The target is an Olee1-like protein from Malpighiales: MAKSYLIALCFYSILSYAYADSWMVEGKVYCDSCRVEFETKLTQSLPGATVRLECRERDNGTVTYTVEGISDSKGSYHMEVPGEHEDEICEVKTVKSSREDCGEPFKGNVRARILLTKNVGVLGRRRFANPLGFMTKKPHTECNKVLEDMGFLPSEVEL

The starting binder is a nanobody of 119 residues: QVQLQESGGGLVQAGGSLRLSCAASGTDVRLYVMGWYRQAPGKQREWVAGISTSGSTVYADFVKGRFTISRDNAKNTVFLQMNSLKPEDTAVYYCNRMDYDPWDDDEPWGKGTQVTVSS

The predicted pose of the binder on its target:
Amino acid sequence: MAKSYLIALCFYSILSYAYADSWMVEGKVYCDSCRVEFETKLTQSLPGATVRLECRERDNGTVTYTVEGISDSKGSYHMEVPGEHEDEICEVKTVKSSREDCGEPFKGNVRARILLTKNVGVLGRRRFANPLGFMTKKPHTECNKVLEDMGFLPSEVEL
Amino acid sequence: QVQLQESGGGLVQAGGSLRLSCAASGTDVRLYVMGWYRQAPGKQREWVAGISTSGSTVYADFVKGRFTISRDNAKNTVFLQMNSLKPEDTAVYYCNRMDYDPWDDDEPWGKGTQVTVSS
């Protein structure tokens, strides 16, 4: 009887550890038809794109966790991240596009930092990363007009 | 090093079904996002379906619930169940890791498997 109880307690501890709370990391991948590395009314959702979450130790940069996801029909991805990562730097990055005509990676805005901690005023364990994307080979012909309508100066929309 | 071997294609009547298999070596299908692509004559390879490292599945819009991607970790194999096939599905089907460039022929593509759907 004592042996069976101890085995059951150990099994429950293993099960509790296996059921450790998970984060849900969510975000979007878009096709940047203006090559500006942010969304405009000319952007399109980008289904089937591969993204990667990497968490690294703050002190030495050692990768502690990685998982890859795929954007769905709306360009959204949902990656389950088990465990606690409060003391780590976690970032989502694009890996590969699903469209040849929109497969050029961003040069500046390539990563989205995400905080996997309850100490940021967000309830629950769902965390939303900033949108990421890929660029078309050439800007859409309407891009200069769209960017001017958004309030950018002509020098800021040089395409 | 990475090798993919597709099989299960063939000639089928419209409305029929096929089950494609992709045996992998030199890579572990559990550790990467795996996908199916297809290439019709005169067209570029296009994405069809993907399965994430956690087992979540996503599909191109044209699939419309007709295909199902799955993975058998013990056999290091990825599958594509294709139902309600249409003549527009006629293509060579390939599997690969979705972190590879689908338009770069230097990636470790297999020979693919021909699917032909007759009307």

The site is a patch of strands, carrying the target's Thr50, Glu68, Ile70 and Lys96, bordered by loops that include its Pro47 and Glu100. The nanobody meets it with all three CDRs and part of its framework. Numbering runs sequentially along each chain, without an antibody scheme. Every structure here is predicted, and every change in binding is a computational model's judgment rather than a measurement.

## Trp103 to serine

Problem: What does W103S do to the binder's CDR3?

Solution: It is expected to hurt. Trp103 lies against the target's Ser98, Arg99 and Glu100, whereas serine holds no lasting contact. The binder's Trp47 picks up the target's Ser98, but this apparently cannot replace the broad indole ring.

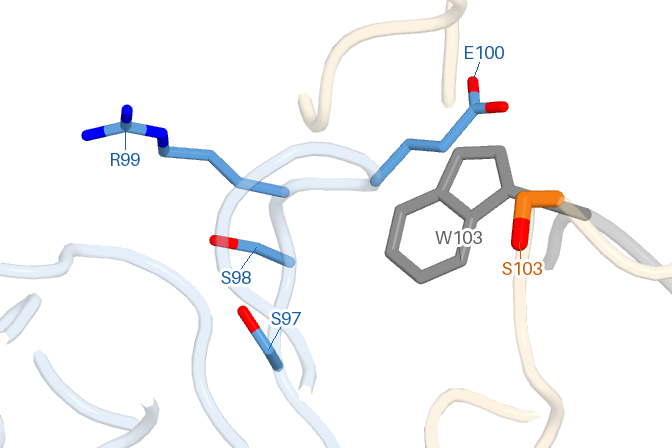
W103S beside the target's Ser98, Arg99 and Glu100, with the old side chain gray, the new one orange and target residues blue. These views use one predicted model apiece and draw its polar contacts as dashes; the text follows the consensus of the predictions, so the two can differ.

## Gly50 to phenylalanine

Problem: How does G50F fare in the binder's CDR2?

Solution: It is a large predicted loss. The glycine just grazes the target's Ile70, and with phenylalanine the complex has no reliable pose. There may be no room for a ring here.

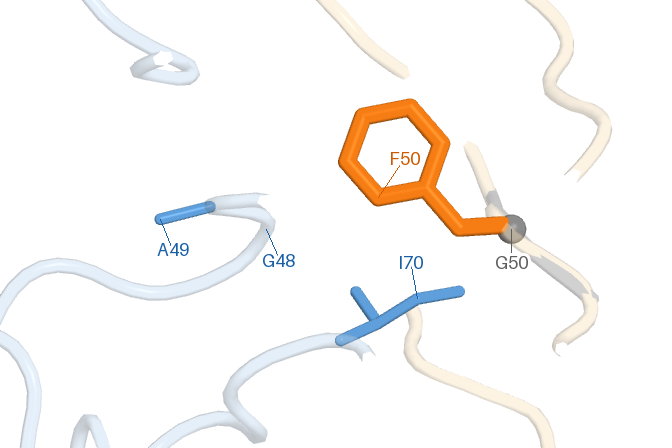
G50F laid onto the earlier pose, near the target's Gly48, Ala49 and Ile70.

## Pro102 to serine

Problem: What follows from P102S in CDR3?

Solution: The prediction hardly moves. Proline rests on the target's Lys96, while serine hydrogen-bonds to the backbone of its Ser97. The binder's Glu107 also gains a salt bridge to Lys96, and its Trp47 reaches the target's Ser98. The exchange seems even, and proline stays.

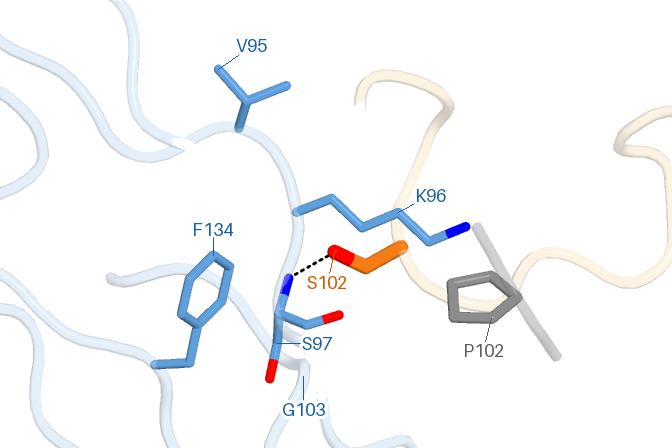
P102S near the target's Lys96 and Ser97, with the old binder laid onto the new pose.

## Asp99 to asparagine

Problem: Does D99N, removing a charge from CDR3, help or hurt?

Solution: It is strongly disfavored by the calculation. The binder's Asp99 sits near the target's Glu68, so neutralizing it might be expected to ease repulsion. Yet the mutant cannot be placed with confidence, and the contacts do not explain why.

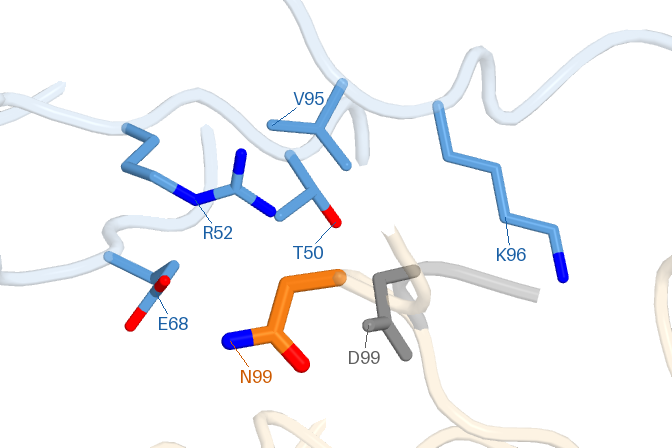
D99N with the target's Thr50, Arg52, Glu68 and Lys96.

## Gly50 to threonine

Problem: What about G50T, a small polar side chain in CDR2?

Solution: This comes out far behind in the prediction. The slight touch on the target's Ile70 again gives way to an uncertain pose. Since threonine and phenylalanine both lose, the position probably needs glycine's smallness or its backbone freedom.

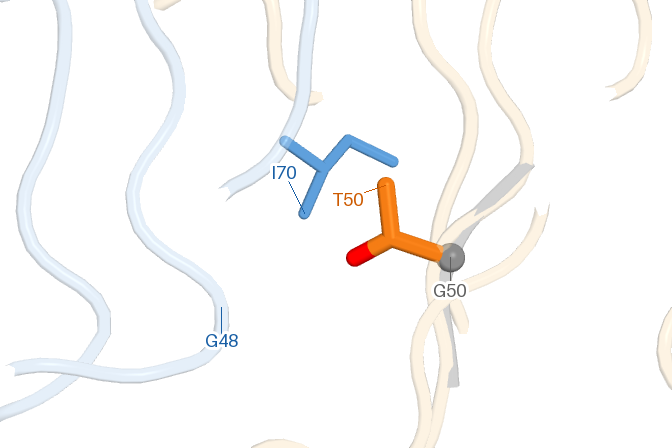
G50T laid onto the earlier pose, beside the target's Gly48 and Ile70.

## Thr53 to aspartate

Problem: How does CDR2 respond to T53D?

Solution: The edit is computed to be very unfavorable. The binder's Thr53 hydrogen-bonds to the backbone of the target's Glu68, and the mutant has no dependable pose. Aspartate lacks the hydroxyl donor and brings negative charge toward a glutamate, either of which could be responsible.

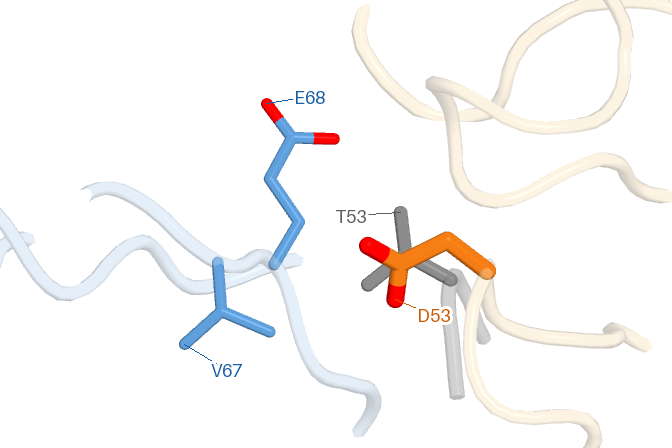
T53D laid onto the earlier pose, by the target's Val67 and Glu68.

## Asp99 to valine

Problem: What does the hydrophobic edit D99V do in CDR3?

Solution: It is a predicted loss. Valine replaces the like-charge pairing with packing on the target's Thr50, Glu68 and Val95, and the binder's Arg97 and Tyr100 reach the target's Lys96. However, the binder's Val33 leaves the target's Thr50, and its Trp103 leaves the target's Ser98 and Arg99. Both neutral replacements lose, so the aspartate may help shape the loop.

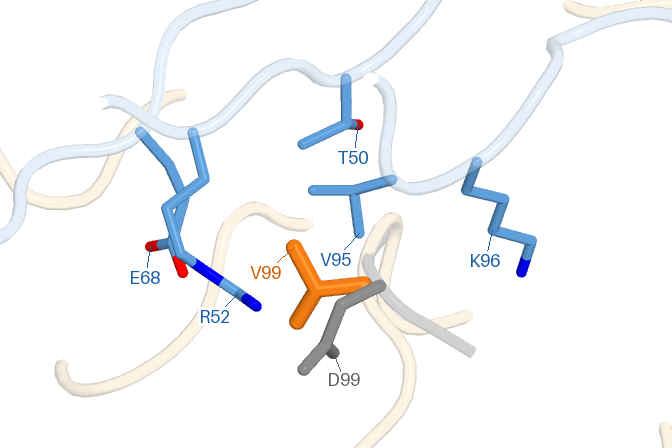
D99V among the target's Thr50, Glu68 and Val95.

## Met98 to tyrosine

Problem: What happens with M98Y in CDR3?

Solution: It is expected to hurt badly. The binder's Met98 packs on the target's Ile70, and its backbone hydrogen-bonds to the target's Thr50. Tyrosine yields no trustworthy pose, perhaps because a rigid ring fits poorly where a flexible chain lay.

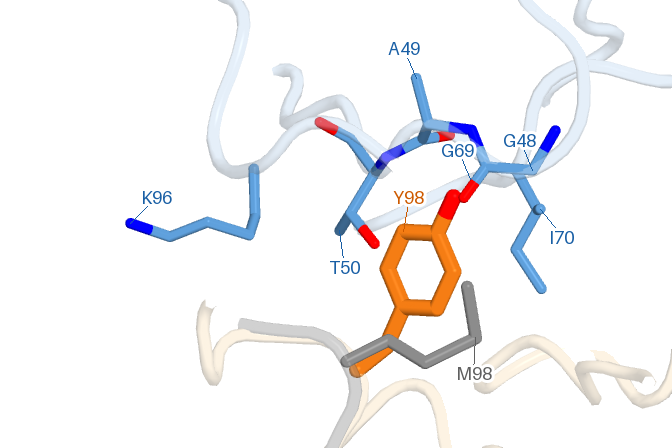
M98Y laid onto the earlier pose, near the target's Thr50, Ile70 and Lys96.

## Pro102 to isoleucine

Problem: How does P102I fare in the same loop?

Solution: The calculation disfavors it heavily. Isoleucine gives up proline's contact with the target's Lys96 and finds no steady substitute, while the binder's Trp103 loses the target's Ser98. Serine was tolerated, so isoleucine's branched, hydrophobic shape is a likelier cause than the missing proline.

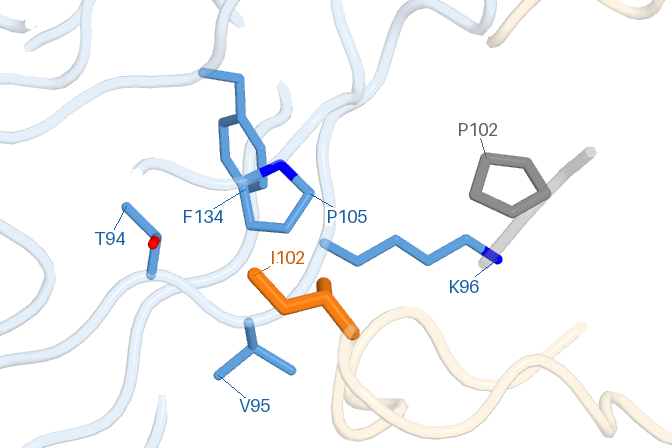
P102I near the target's Val95 and Lys96, with the old binder laid onto the new pose.

## Met98 to glutamate

Problem: What comes of adding a charge to CDR3 with M98E?

Solution: It is a predicted gain, and the mutant becomes the running best. Glutamate trades methionine's contacts with the target's Thr50 and Ile70 for a salt bridge to its Lys96. The binder's Tyr37 and Trp47 now lie against the target's Ser98, and its Asp61 hydrogen-bonds to the target's Ser73. The charge pair and added framework contacts seem to outweigh the binder's Trp103 releasing its loop.

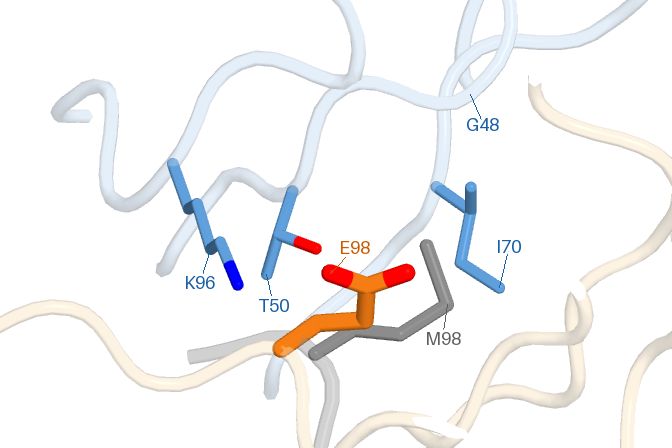
M98E with the target's Thr50, Ile70 and Lys96.

## Ser52 to threonine

Problem: What does one extra methyl group, S52T, do in CDR2?

Solution: It comes out ahead in the prediction and joins M98E in the running best. Both residues pack on the target's Ile70, but the methyl plausibly suits that hydrophobic side chain better. The binder's Asp61 also gains packing against the target's Ser73.

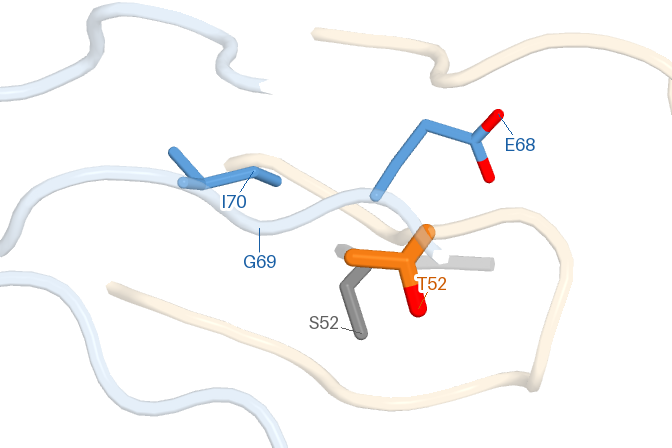
S52T beside the target's Glu68, Gly69 and Ile70.

## Pro102 to serine, in a new setting

Problem: How does P102S fare alongside M98E and S52T?

Solution: It is now favored by the calculation and is carried forward. In this background proline has no steady target contact to lose. Serine only brushes the target's Lys96, but the binder's Trp103 regains the target's Glu100, possibly because the loop is freer. An edit's value can depend on what surrounds it.

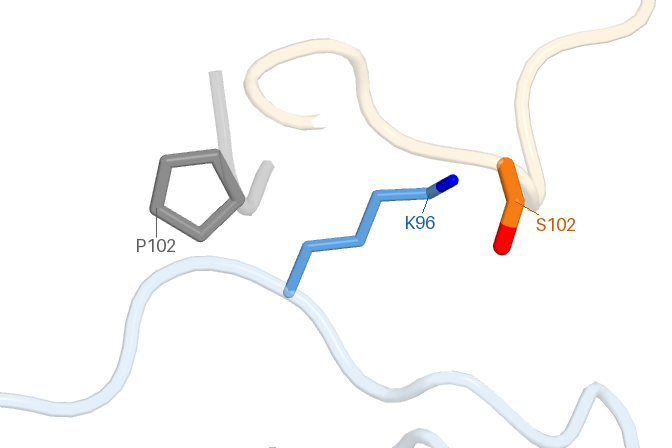
P102S near the target's Lys96, with the old binder laid onto the new pose.

## Ser102 to arginine

Problem: What does the long, positive side chain of S102R do in CDR3?

Solution: The prediction is essentially level, so serine remains. Arginine lies more fully against the target's Lys96, but like charges may cancel that benefit. Its tolerance also suggests that size alone was not isoleucine's problem.

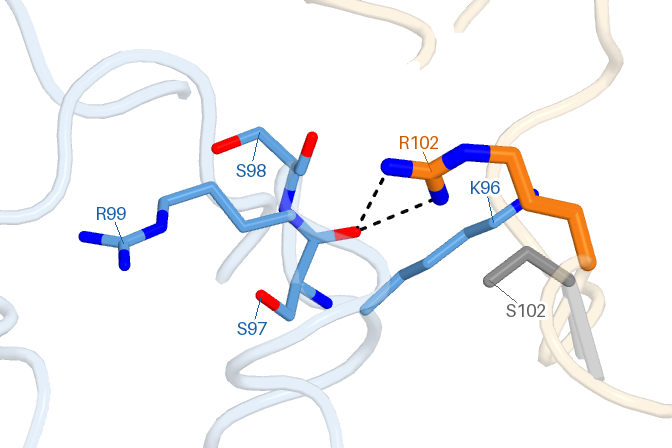
S102R with the target's Lys96, Ser97, Ser98 and Arg99.

## Ile51 to aspartate

Problem: How does I51D affect CDR2?

Solution: It makes little predicted difference and is not kept. Either residue only skims the target's Ile70, although the binder's Thr52 adds a contact with the target's Gly69. This side chain probably contributes little to the interface.

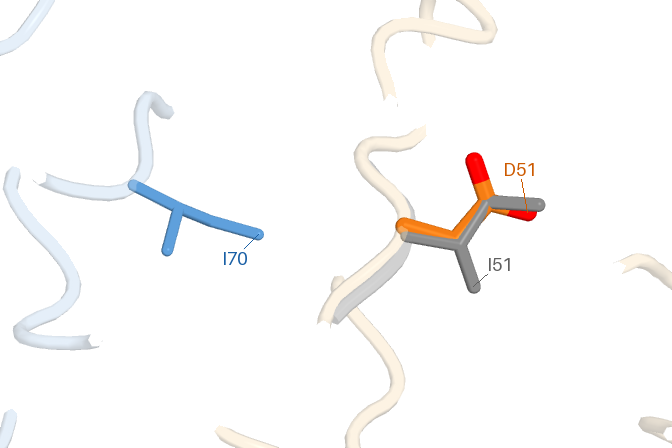
I51D near the target's Ile70.

## Glu98 to tyrosine

Problem: What is the effect of E98Y in CDR3?

Solution: It is computed to be strongly unfavorable. Tyrosine still packs on the target's Lys96 but cannot form the salt bridge. The binder's Tyr37 also loses the target's Ser98, and its Trp103 loses the target's Glu100. Packing on the lysine seems a poor substitute for pairing with its charge.

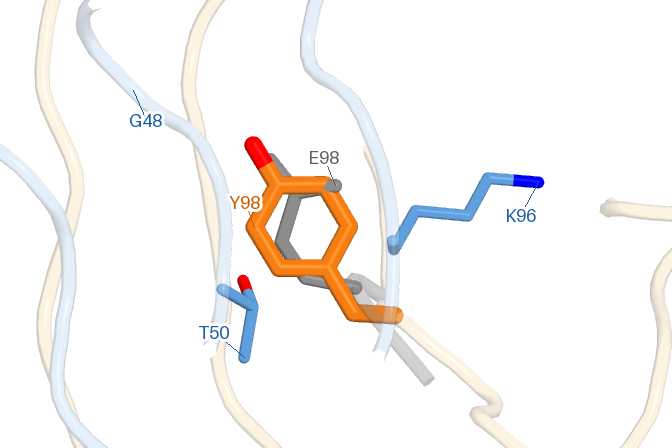
E98Y with the target's Gly48, Thr50 and Lys96.

## Glu98 to proline

Problem: And what of E98P at the same position?

Solution: It falls far behind in the prediction. Proline touches the target's Lys96 without a salt bridge, and the binder's Tyr37 and Asp61 lose packing on the target's Ser98 and Ser73, respectively. The missing charge is a likely shared cause with tyrosine, and proline may also constrain the backbone.

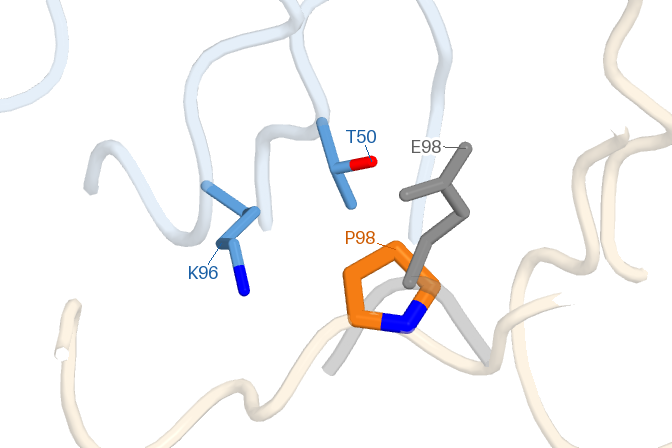
E98P beside the target's Thr50 and Lys96.

## Tyr59 to leucine

Problem: What does Y59L do in CDR2?

Solution: The computed outcome is about unchanged, and tyrosine stays. Neither side chain keeps a contact with the target, which probably explains the indifference.

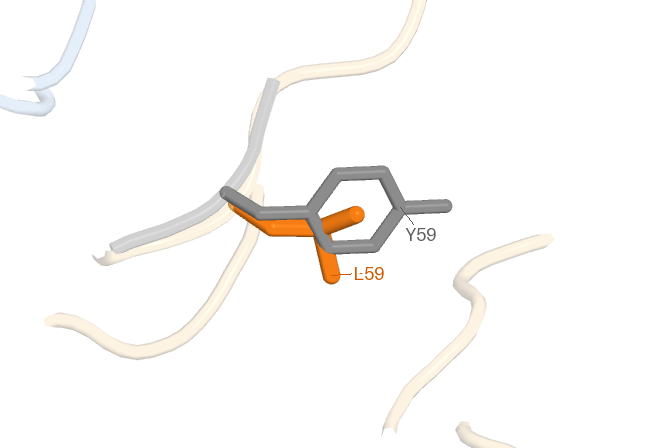
Y59L, with no target residue close enough to be drawn.

## The resulting design

The best design overall carries S52T, M98E and P102S: QVQLQESGGGLVQAGGSLRLSCAASGTDVRLYVMGWYRQAPGKQREWVAGITTSGSTVYADFVKGRFTISRDNAKNTVFLQMNSLKPEDTAVYYCNREDYDSWDDDEPWGKGTQVTVSS

It comes out far ahead of the start in the prediction, with a confidently modelled interface.

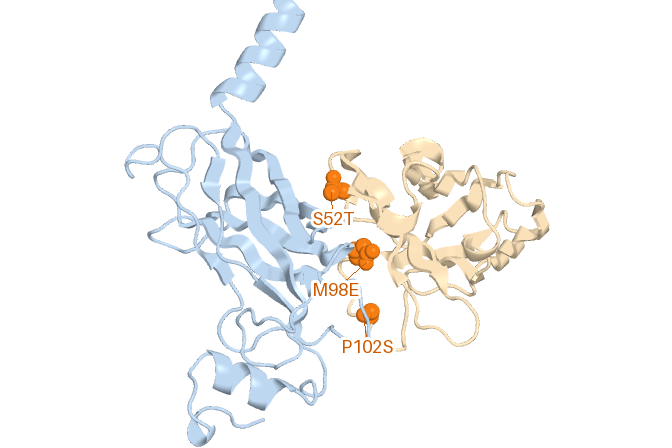
The final complex, with the target pale blue, the binder pale orange and the side chains that differ from the start as orange spheres.

## What the target wants

The predictions favor an acidic partner for the target's Lys96, supplied by the binder's Glu98, with its Tyr37 adding a hydrogen bond. The target's Ile70 is covered by compact side chains, the binder's Val33, Thr52 and Val58. Aromatic residues meet the loops: the binder's Trp47 lies on the target's Pro47, Gly48 and Ser98, and its Trp103 on the target's Glu100 and Gly103. The binder's polar Gln44 and Asp61 reach the target's Asp101 and Ser73.

Within the binder, the predictions also favor keeping Gly50, Thr53 and Asp99, and using serine at 102 once Glu98 and Thr52 are present. They disfavor added bulk at 50, aspartate at 53, tyrosine or proline at 98, neutralizing 99, isoleucine at 102 and shrinking Trp103. Positions 51 and 59 appear indifferent to the single replacement tried at each.